# Sequence edits in a minibinder against a DUF1311 domain-containing protein

The target was a DUF1311 domain-containing protein from Paracoccaceae.

Target sequence: MRFSLAICLAVLPALPLQAASCGVDLAAVEARIAELEGRYSLILSDIGCDLPQLDAHQLMCTAAETPGDDLWRMGRLDDLAWVYAVENATGQEVDLINPPRDEAFIAARDACTDAACLCSVLTEHTNASLGGTSPYPQ

Starting binder sequence: DPILDALIIIIEYYLDRGDLEEAKEYIYIYIKERFYLRDNGLLSPEDEKYYRDAGRYLIRRFRDLMAAAQ

The two are predicted to dock like this:
Amino acid sequence: MRFSLAICLAVLPALPLQAASCGVDLAAVEARIAELEGRYSLILSDIGCDLPQLDAHQLMCTAAETPGDDLWRMGRLDDLAWVYAVENATGQEVDLINPPRDEAFIAARDACTDAACLCSVLTEHTNASLGGTSPYPQ
Amino acid sequence: DPILDALIIIIEYYLDRGDLEEAKEYIYIYIKERFYLRDNGLLSPEDEKYYRDAGRYLIRRFRDLMAAAQ
């Protein structure tokens, strides 16, 4: 007689299959991303996930592969939010191939060594970029 | 879509030759053509994703080559 797999599934209805790093309203983040991707879908992150060298990049890239983790999607929203803010402030179309970067933000983000730091830096920058249309509490 | 497929081939041709100025010009044409097709409902959801991902790949490749040339 062979063992059945009937009891090997952990019953974790209250434990998500993934943990959210920042606990933001991910559905609101995704909705705002979809709106901005209407124009900015080809904007790329500056973070490469092949061999990430910085703690901040490793955290972001791990979140990208973790279903339900909000951190990577918050990074995506911030990429779009910044170029949207630059177009609004300047009245000039940004270069979608080589978009403007906020170097002070990038330095602050890249200095993070834990998820809580990334959550704070991303929400602050996105709130500054989107103002009242940001999905985050302000 | 045969137009976007042809543009991908052209862009990769110029990237392979290191002709970054021509590659960049065709990437701009690709971007505009993709917007045109999407806005007119001429891309399925699968094709929208495919050509978005292809566009991202081409732009990343272009930027890597630009950085290497500096």
């Amino acid at each position: 007689m062979r063992f059945s797999l009937a009891i090997c599934l952990a019953v974790l209805p209250a434990l998500p299959l993934q943990a959210a790093s920042c606990g933001v309203d991910l559905a609101a983040v995704e909705a705002r991303i979809a709106e901005l991707e209407g124009r900015y879908s080809l904007i790329l992150s500056d973070i490469g996930c092949d061999l990430p060298q910085l703690d901040a990049h490793q955290l972001m890239c791990t979140a990208a592969e973790t279903p339900g983790d909000d951190l990577w999607r918050m990074g995506r929203l911030d990429d779009l939010a910044w170029v949207y803010a630059v177009e609004n402030a300047t009245g000039q179309e940004v270069d979608l191939i080589n978009p403007p970067r906020d170097e002070a933000f990038i330095a602050a983000r890249d200095a993070c060594t834990d998820a809580a730091c990334l959550c704070s830096v991303l929400t602050e920058h996105t709130n500054a970029s989107l103002g009242g249309t940001s999905p985050y509490p302000q | 879509d045969p137009i976007l497929d042809a543009l991908i081939i052209i862009i990769e041709y110029y990237l392979d030759r290191g002709d970054l100025e021509e590659a960049k010009e065709y990437i701009y044409i690709y971007i505009k053509e993709r917007f045109y097709l999407r806005d007119n409902g001429l891309l399925s959801p699968e094709d929208e994703k495919y050509y978005r991902d292809a566009g991202r790949y081409l732009i990343r490749r272009f930027r890597d080559l630009m950085a290497a040339a500096q």

All structures and outcomes here were computed predictions, and real binding may differ.

## G55W

The first design put tryptophan in place of Gly55, which sat in the binder's third helix and just grazed target Leu42. The model expected binding to fall sharply, and it could no longer place the binder with confidence. There was probably no room for an indole where the helix approached the target. The starting design remained the parent sequence, the best so far and the basis for further edits.

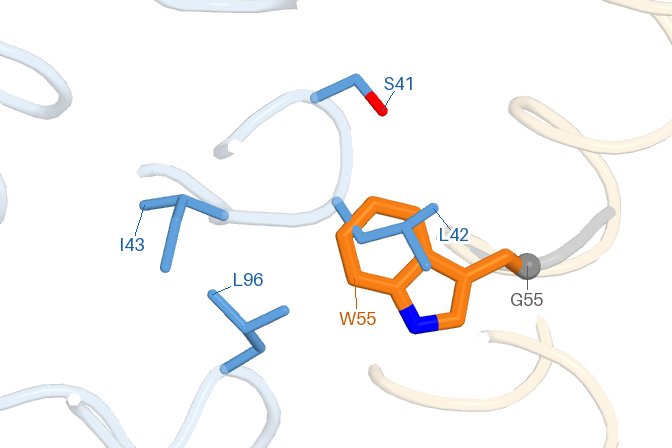
G55W laid onto the parent's pose near target Ser41, Leu42, Ile43 and Leu96, with the old residue gray, the new one orange and the target blue. Each close-up shows one of several predicted models, with close polar atoms joined by dashes; the description keeps to bonds found in a majority of the models.

## R34Y

Arg34, in the binder's second helix, hydrogen-bonded to target Ser41. With tyrosine there, predicted binding moved steeply upward, and this design became the parent sequence.

Tyr34 only brushed target Ser41 and Leu42, so its own contacts hardly explained the gain. Elsewhere, binder Phe35 reached target Leu42 as binder Ile59 left it, and binder Arg38 added a hydrogen bond to the backbone of target Glu37. The benefit may have come from a better seating of the second helix.

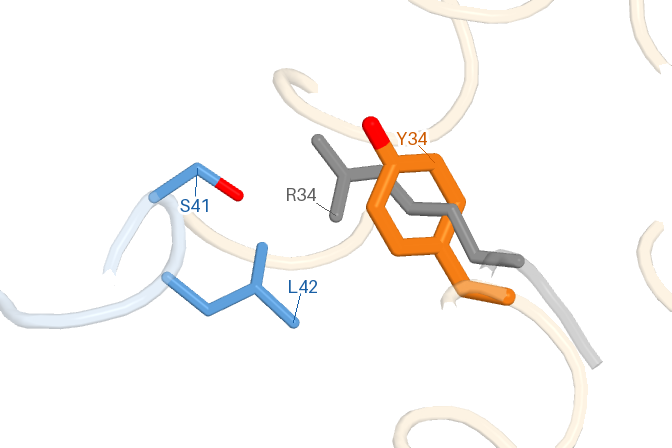
R34Y beside target Ser41 and Leu42.

## R38V/R56E

Two binder arginines were replaced, by valine and glutamate. Arg38 had hydrogen-bonded to the target backbone at Glu37 and Gly38. Arg56, in the third helix, had formed a salt bridge with target Glu37, bonded to the Ser41 backbone and lain across Leu42 and Leu44, close to the like charge of target Arg76.

Predicted binding went down a long way. Val38 made no lasting contact, Glu56 kept only the leucine packing, and binder Arg60 came off target Leu44. A carboxylate facing Glu37 was plausibly unfavorable, though either edit could have contributed.

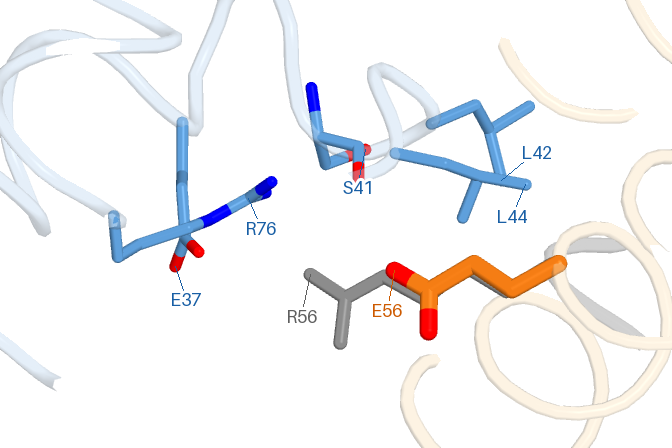
R56E among target Glu37, Ser41, Leu42, Leu44 and Arg76.

## Y28R/F35K

Here two aromatic residues of the binder's second helix became basic. Tyr28 had hydrogen-bonded to target Asp95 and rested against it and Ile97, while Phe35 had covered target Arg39, Leu42 and Leu96.

Versus the parent sequence, this variant was predicted to be much the weaker binder, and no reliable binding arrangement emerged. Bringing charges onto a largely nonpolar surface may have been costly, but the two edits could not be separated.

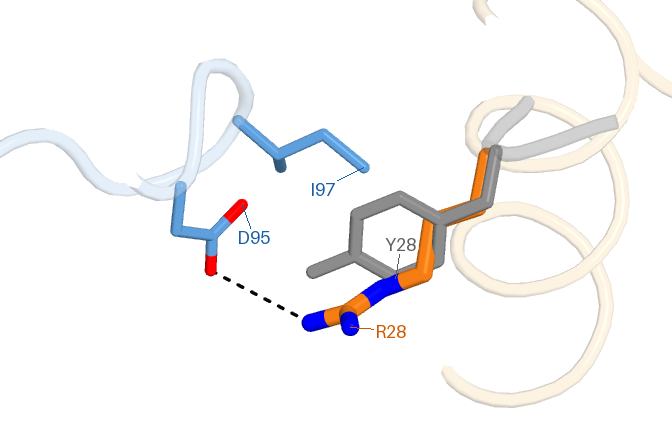
Y28R with target Asp95 and Ile97.

## I31N/F35Y

Ile31, in the binder's second helix, nestled against target Leu42, Leu96 and Ile97, sharing both leucines with binder Phe35. This design gave position 31 an amide and added a hydroxyl to the ring at 35.

The model expected a large fall in binding and left the binder's position uncertain. Both edits brought polar groups to the leucines, where they would probably shed water without finding good hydrogen-bond partners.

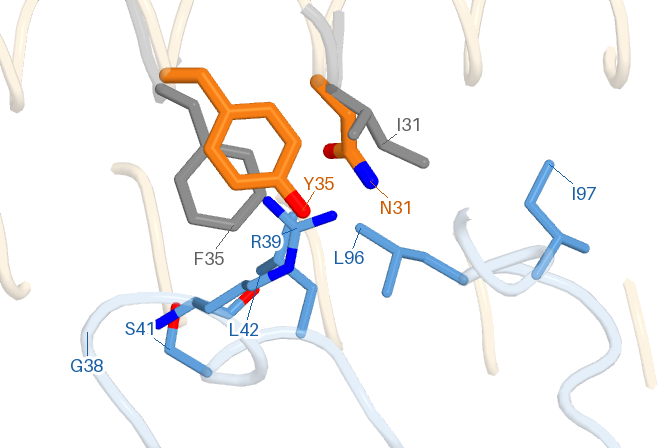
I31N/F35Y laid onto the parent's pose near target Arg39, Leu42, Leu96 and Ile97.

## I31V

Valine shortened binder Ile31 by a single carbon where it met target Leu42, Leu96 and Ile97. Per the model, binding moved far downward. Val31 still reached Leu42 but lost Leu96 and Ile97, suggesting that isoleucine's full length was needed to bridge the two target loops carrying these residues.

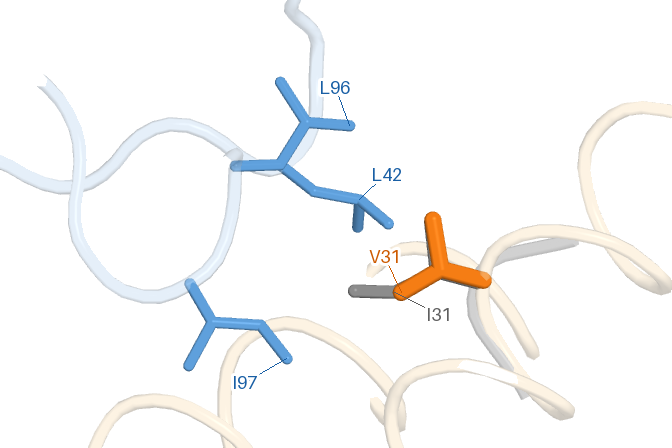
I31V with target Leu42, Leu96 and Ile97.

## R63F

Arg63, in the binder's third helix, donated a hydrogen bond to the backbone of target Ile97, although it lay near the positive charge of target Arg101. With phenylalanine in its place, computed binding went down sharply.

The ring lay against target Ile97 and Asn98 but could not make the hydrogen bond, and binder Ile59 lost touch with Ile97. Those losses apparently outweighed any relief from charge repulsion.

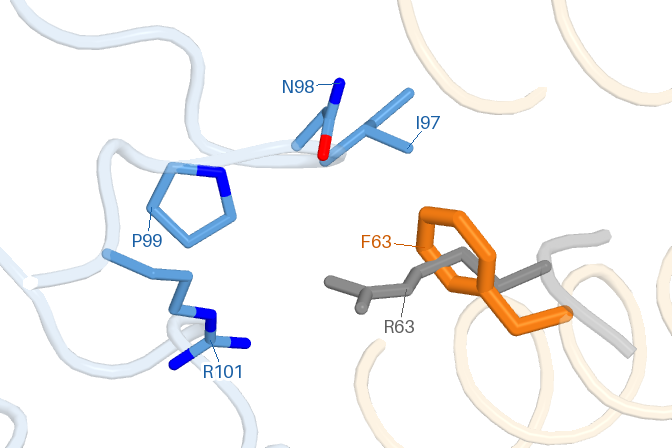
R63F beside target Ile97, Asn98, Pro99 and Arg101.

## R56K/R60Q

Lysine replaced binder Arg56, the partner of target Glu37 and the Ser41 backbone, and glutamine replaced binder Arg60, which leaned on target Leu44 a helical turn further on. The variant was predicted to bind more weakly than the parent sequence.

Both new residues kept the leucine contacts, but Lys56 made neither the salt bridge nor the backbone bond and still lay near target Arg76. Positive charge alone seemed a poor substitute for the reach and geometry of a guanidinium group, although R60Q may have shared in the loss.

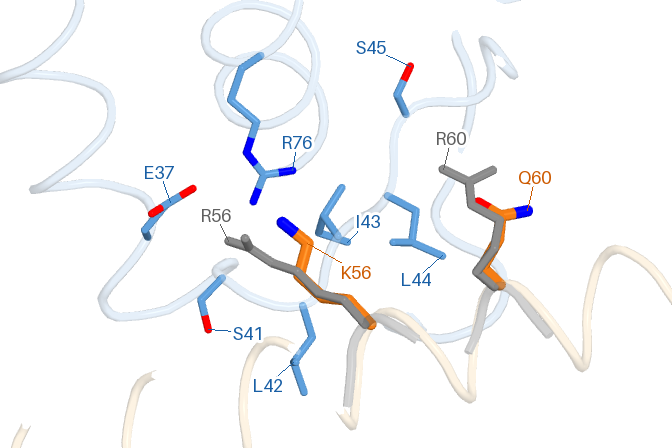
R56K/R60Q with target Glu37, Ser41, Leu42, Leu44, Ser45 and Arg76.

## I31L

This edit kept the volume of binder Ile31 but moved its branch point, within the patch formed by target Leu42, Leu96 and Ile97. The model expected binding to fall steeply and gave no trustworthy placement. Taken with valine, leucine suggested that this site selected for shape as well as hydrophobicity.

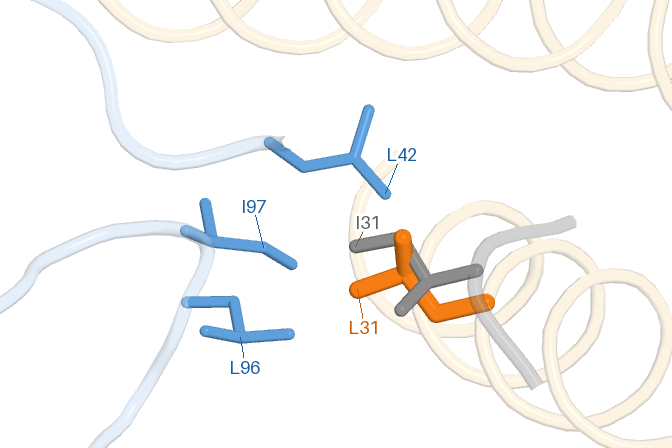
I31L with target Leu42, Leu96 and Ile97.

## Y34F

Phenylalanine removed only the hydroxyl of binder Tyr34, which skimmed target Ser41 and Leu42. Relative to the parent sequence, modelled binding moved downward. Phe34 made the same faint contacts, so these offered no explanation. The hydroxyl may simply have suited a partly solvated position.

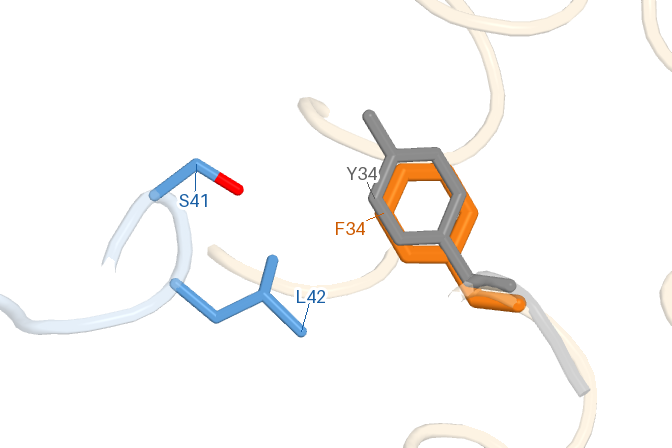
Y34F beside target Ser41 and Leu42.

## F62Y/M66Q

Near the end of the binder's third helix, Phe62 rested on target Ile97, while Met66 had no consistent partner. They became tyrosine and glutamine. Predicted binding went up, and both edits joined R34Y in the parent sequence.

Tyr62 stayed on Ile97, and Gln66 lightly touched target Asn98. More polar side chains may have suited this rim of the interface, but neither edit could be credited alone.

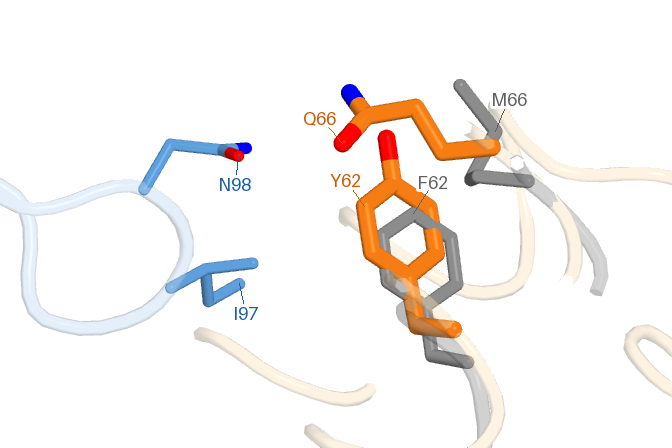
F62Y/M66Q beside target Ile97 and Asn98.

## I27L/R38K

In the binder's second helix, leucine replaced Ile27, which lay against target Ile97, and lysine replaced Arg38, which bonded to the target backbone at Glu37 and Gly38. This variant was predicted to be the stronger binder, and both edits were carried forward.

Leu27 kept the Ile97 contact, and Lys38 bonded only to Gly38. The new packing appeared elsewhere, as binder Phe35, Ile59 and Arg63 met target Arg39, Leu42 and Ile97, respectively. Together, the two conservative changes may have let the helices settle more snugly.

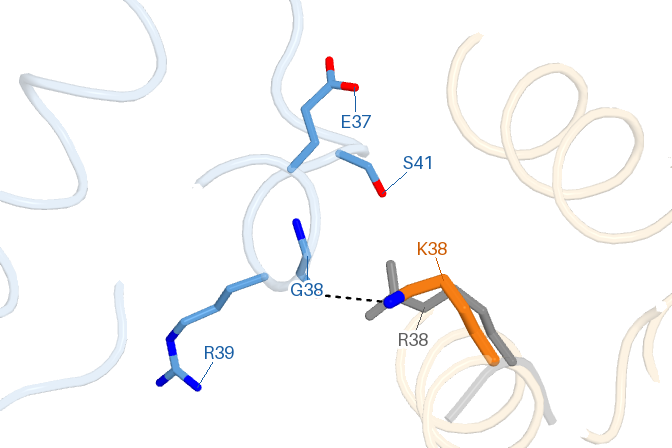
R38K near target Glu37, Gly38, Arg39 and Ser41.

## R56G

Glycine removed the side chain with which binder Arg56 engaged target Glu37, Ser41, Leu42 and Leu44. The model expected binding to fall heavily.

Gly56 scarcely reached the leucines, and the polar bonds were gone. Binder Ile59 also lost both leucines and binder Arg60 lost Leu44. New contacts from binder Tyr34 to target Leu42 and binder Arg63 to target Pro99 did not compensate. Arg56 probably anchored this whole stretch, and glycine may also have loosened the helix.

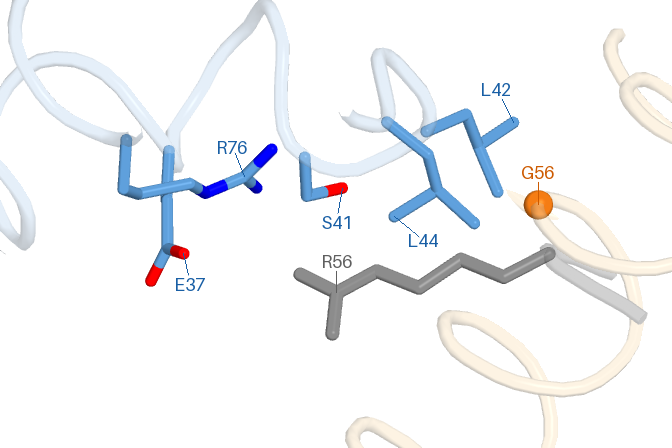
R56G among target Glu37, Ser41, Leu42, Leu44 and Arg76.

## I9T

Ile9, in the binder's first helix, had no persistent contact with the target. With threonine there, predicted binding moved neither up nor down to any real degree, and the edit was not kept. Thr9 found no target partner either, as one would expect outside the binding face.

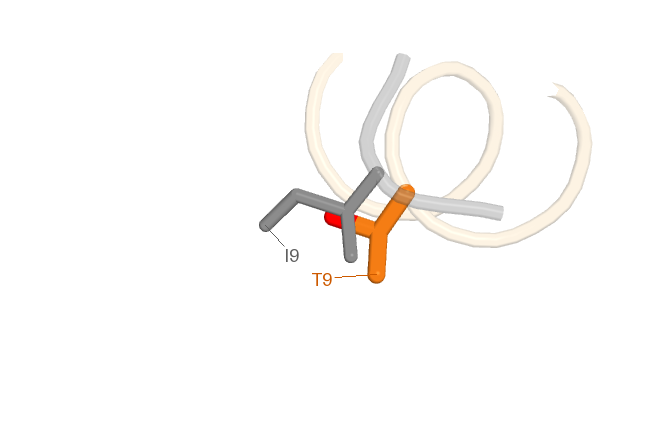
I9T, with no target residue near enough to be drawn.

## Y28L/R52M

Leucine replaced binder Tyr28, the partner of target Asp95 and Ile97, and methionine replaced Arg52, which touched target Ser41 from the binder's third helix. Computed binding went down.

Met52 stayed on Ser41, while Leu28 kept Ile97 but lost Asp95, which paired with binder Lys24 instead. Packing was also lost between binder Phe35 and target Leu96, and between binder Arg63 and target Ile97. Thinner coverage of this loop could explain the decline, though neither edit was tested alone.

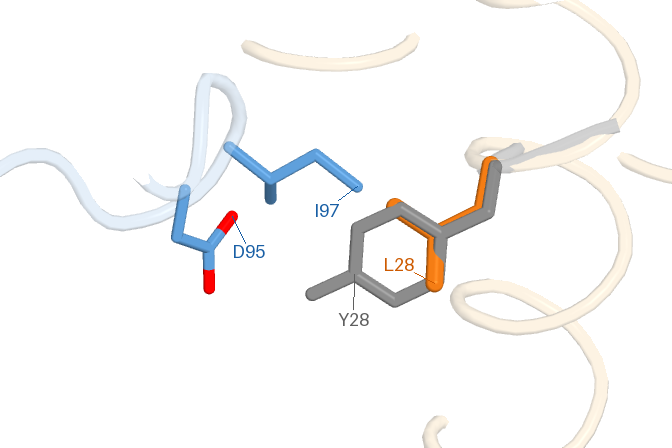
Y28L with target Asp95 and Ile97.

## Y28R/R60Y

Binder Tyr28, over target Asp95 and Ile97, again became arginine. This time it came with tyrosine in place of binder Arg60, which touched target Leu44 and bonded to the Ser45 backbone. The variant was predicted to bind about as well as the parent sequence, which was retained.

Arg28 only grazed Ile97, as Tyr60 did Leu44. However, binder Lys24 gained a salt bridge to Asp95, and both it and binder Gln66 hydrogen-bonded to target Asn98, perhaps making up the difference. This cast suspicion on F35K in the earlier Y28R/F35K design, although the backgrounds differed.

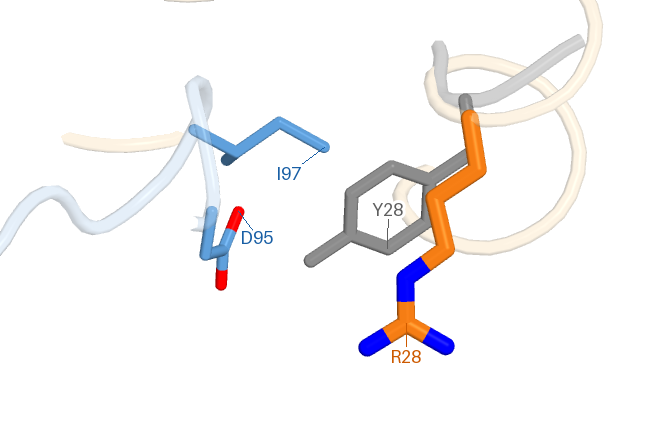
Y28R beside target Asp95 and Ile97.

## Y28W/R56Q

Tryptophan enlarged the ring that binder Tyr28 presented to target Asp95 and Ile97, while glutamine removed the charge that binder Arg56 offered target Glu37. Per the model, binding moved downward.

Trp28 preserved the packing without the Asp95 hydrogen bond. Gln56 held on to the target's Ser41 backbone, Leu42 and Leu44, but had no salt bridge. With packing intact, one or both of the missing polar interactions were the likely cause.

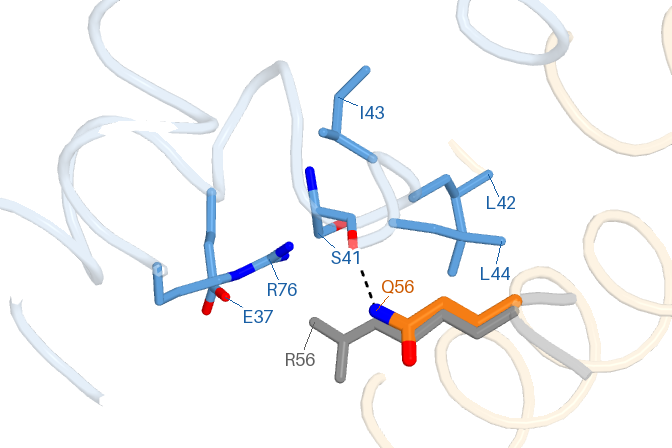
R56Q among target Glu37, Ser41, Leu42, Leu44 and Arg76.

## K24S/R63M

Lys24, in the binder's second helix, and binder Arg63 both lay against target Ile97, the arginine also bonding to its backbone. With serine and methionine in their places, predicted binding stayed roughly put, and the edits were not adopted.

Ser24 barely reached Ile97, and Met63 lay on target Leu44 instead. Binder Ile59 lost target Leu42 and Ile97, while binder Gln66 gained a hydrogen bond to target Asn98. The Arg63 backbone bond thus seemed dispensable here, so the earlier cost of phenylalanine may have owed something to its rigid bulk.

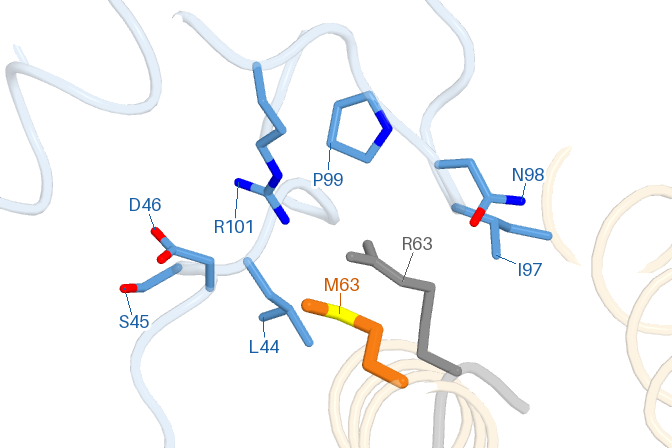
R63M with target Leu44, Ile97, Asn98, Pro99 and Arg101.

## I27L/R34Y/R38K/F62Y/M66Q

The best design overall carried these five edits. It was predicted to bind far better than the start, and its interface was modelled with confidence.

Final binder sequence: DPILDALIIIIEYYLDRGDLEEAKEYLYIYIKEYFYLKDNGLLSPEDEKYYRDAGRYLIRRYRDLQAAAQ

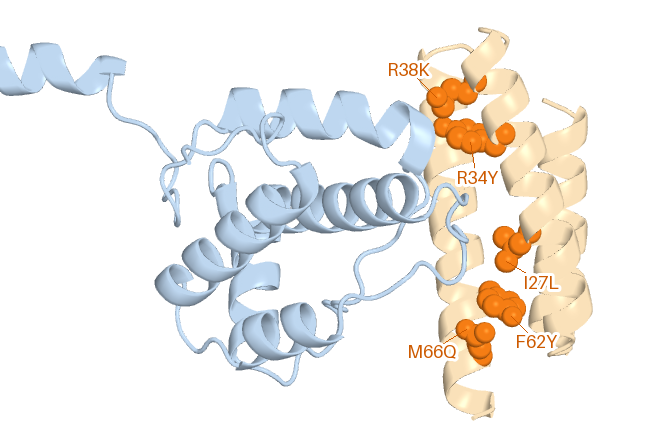
The whole final complex, with the target pale blue, the binder pale orange and the side chains that differ from the start shown as orange spheres.

## What this target wants from a binder

The predictions favored two helices laid across two target loops, one carrying Leu42 and Leu44 and the other Leu96 and Ile97. At the center, binder position 31 needed isoleucine, with even valine and leucine scoring poorly. Binder Phe35 and Ile59 also spanned the loops, while Leu27, Tyr28 and Tyr62 gathered around target Ile97.

The clearest polar anchor was binder Arg56, which combined leucine packing with a backbone hydrogen bond and a salt bridge to target Glu37. Every design that replaced it had weaker predicted binding. Tyrosine was preferred at 34, for reasons its contacts left unclear. Paired edits gave softer support to a long basic residue at 38 and more polar side chains at 62 and 66, while positions 24, 28, 60 and 63 tolerated some changes when other contacts formed.

The predictions argued against great bulk at binder position 55, phenylalanine at 63 and, less certainly, polar or charged groups at 31 and 35. They favored preserving the hydrophobic center and Arg56, and making adjustments around them.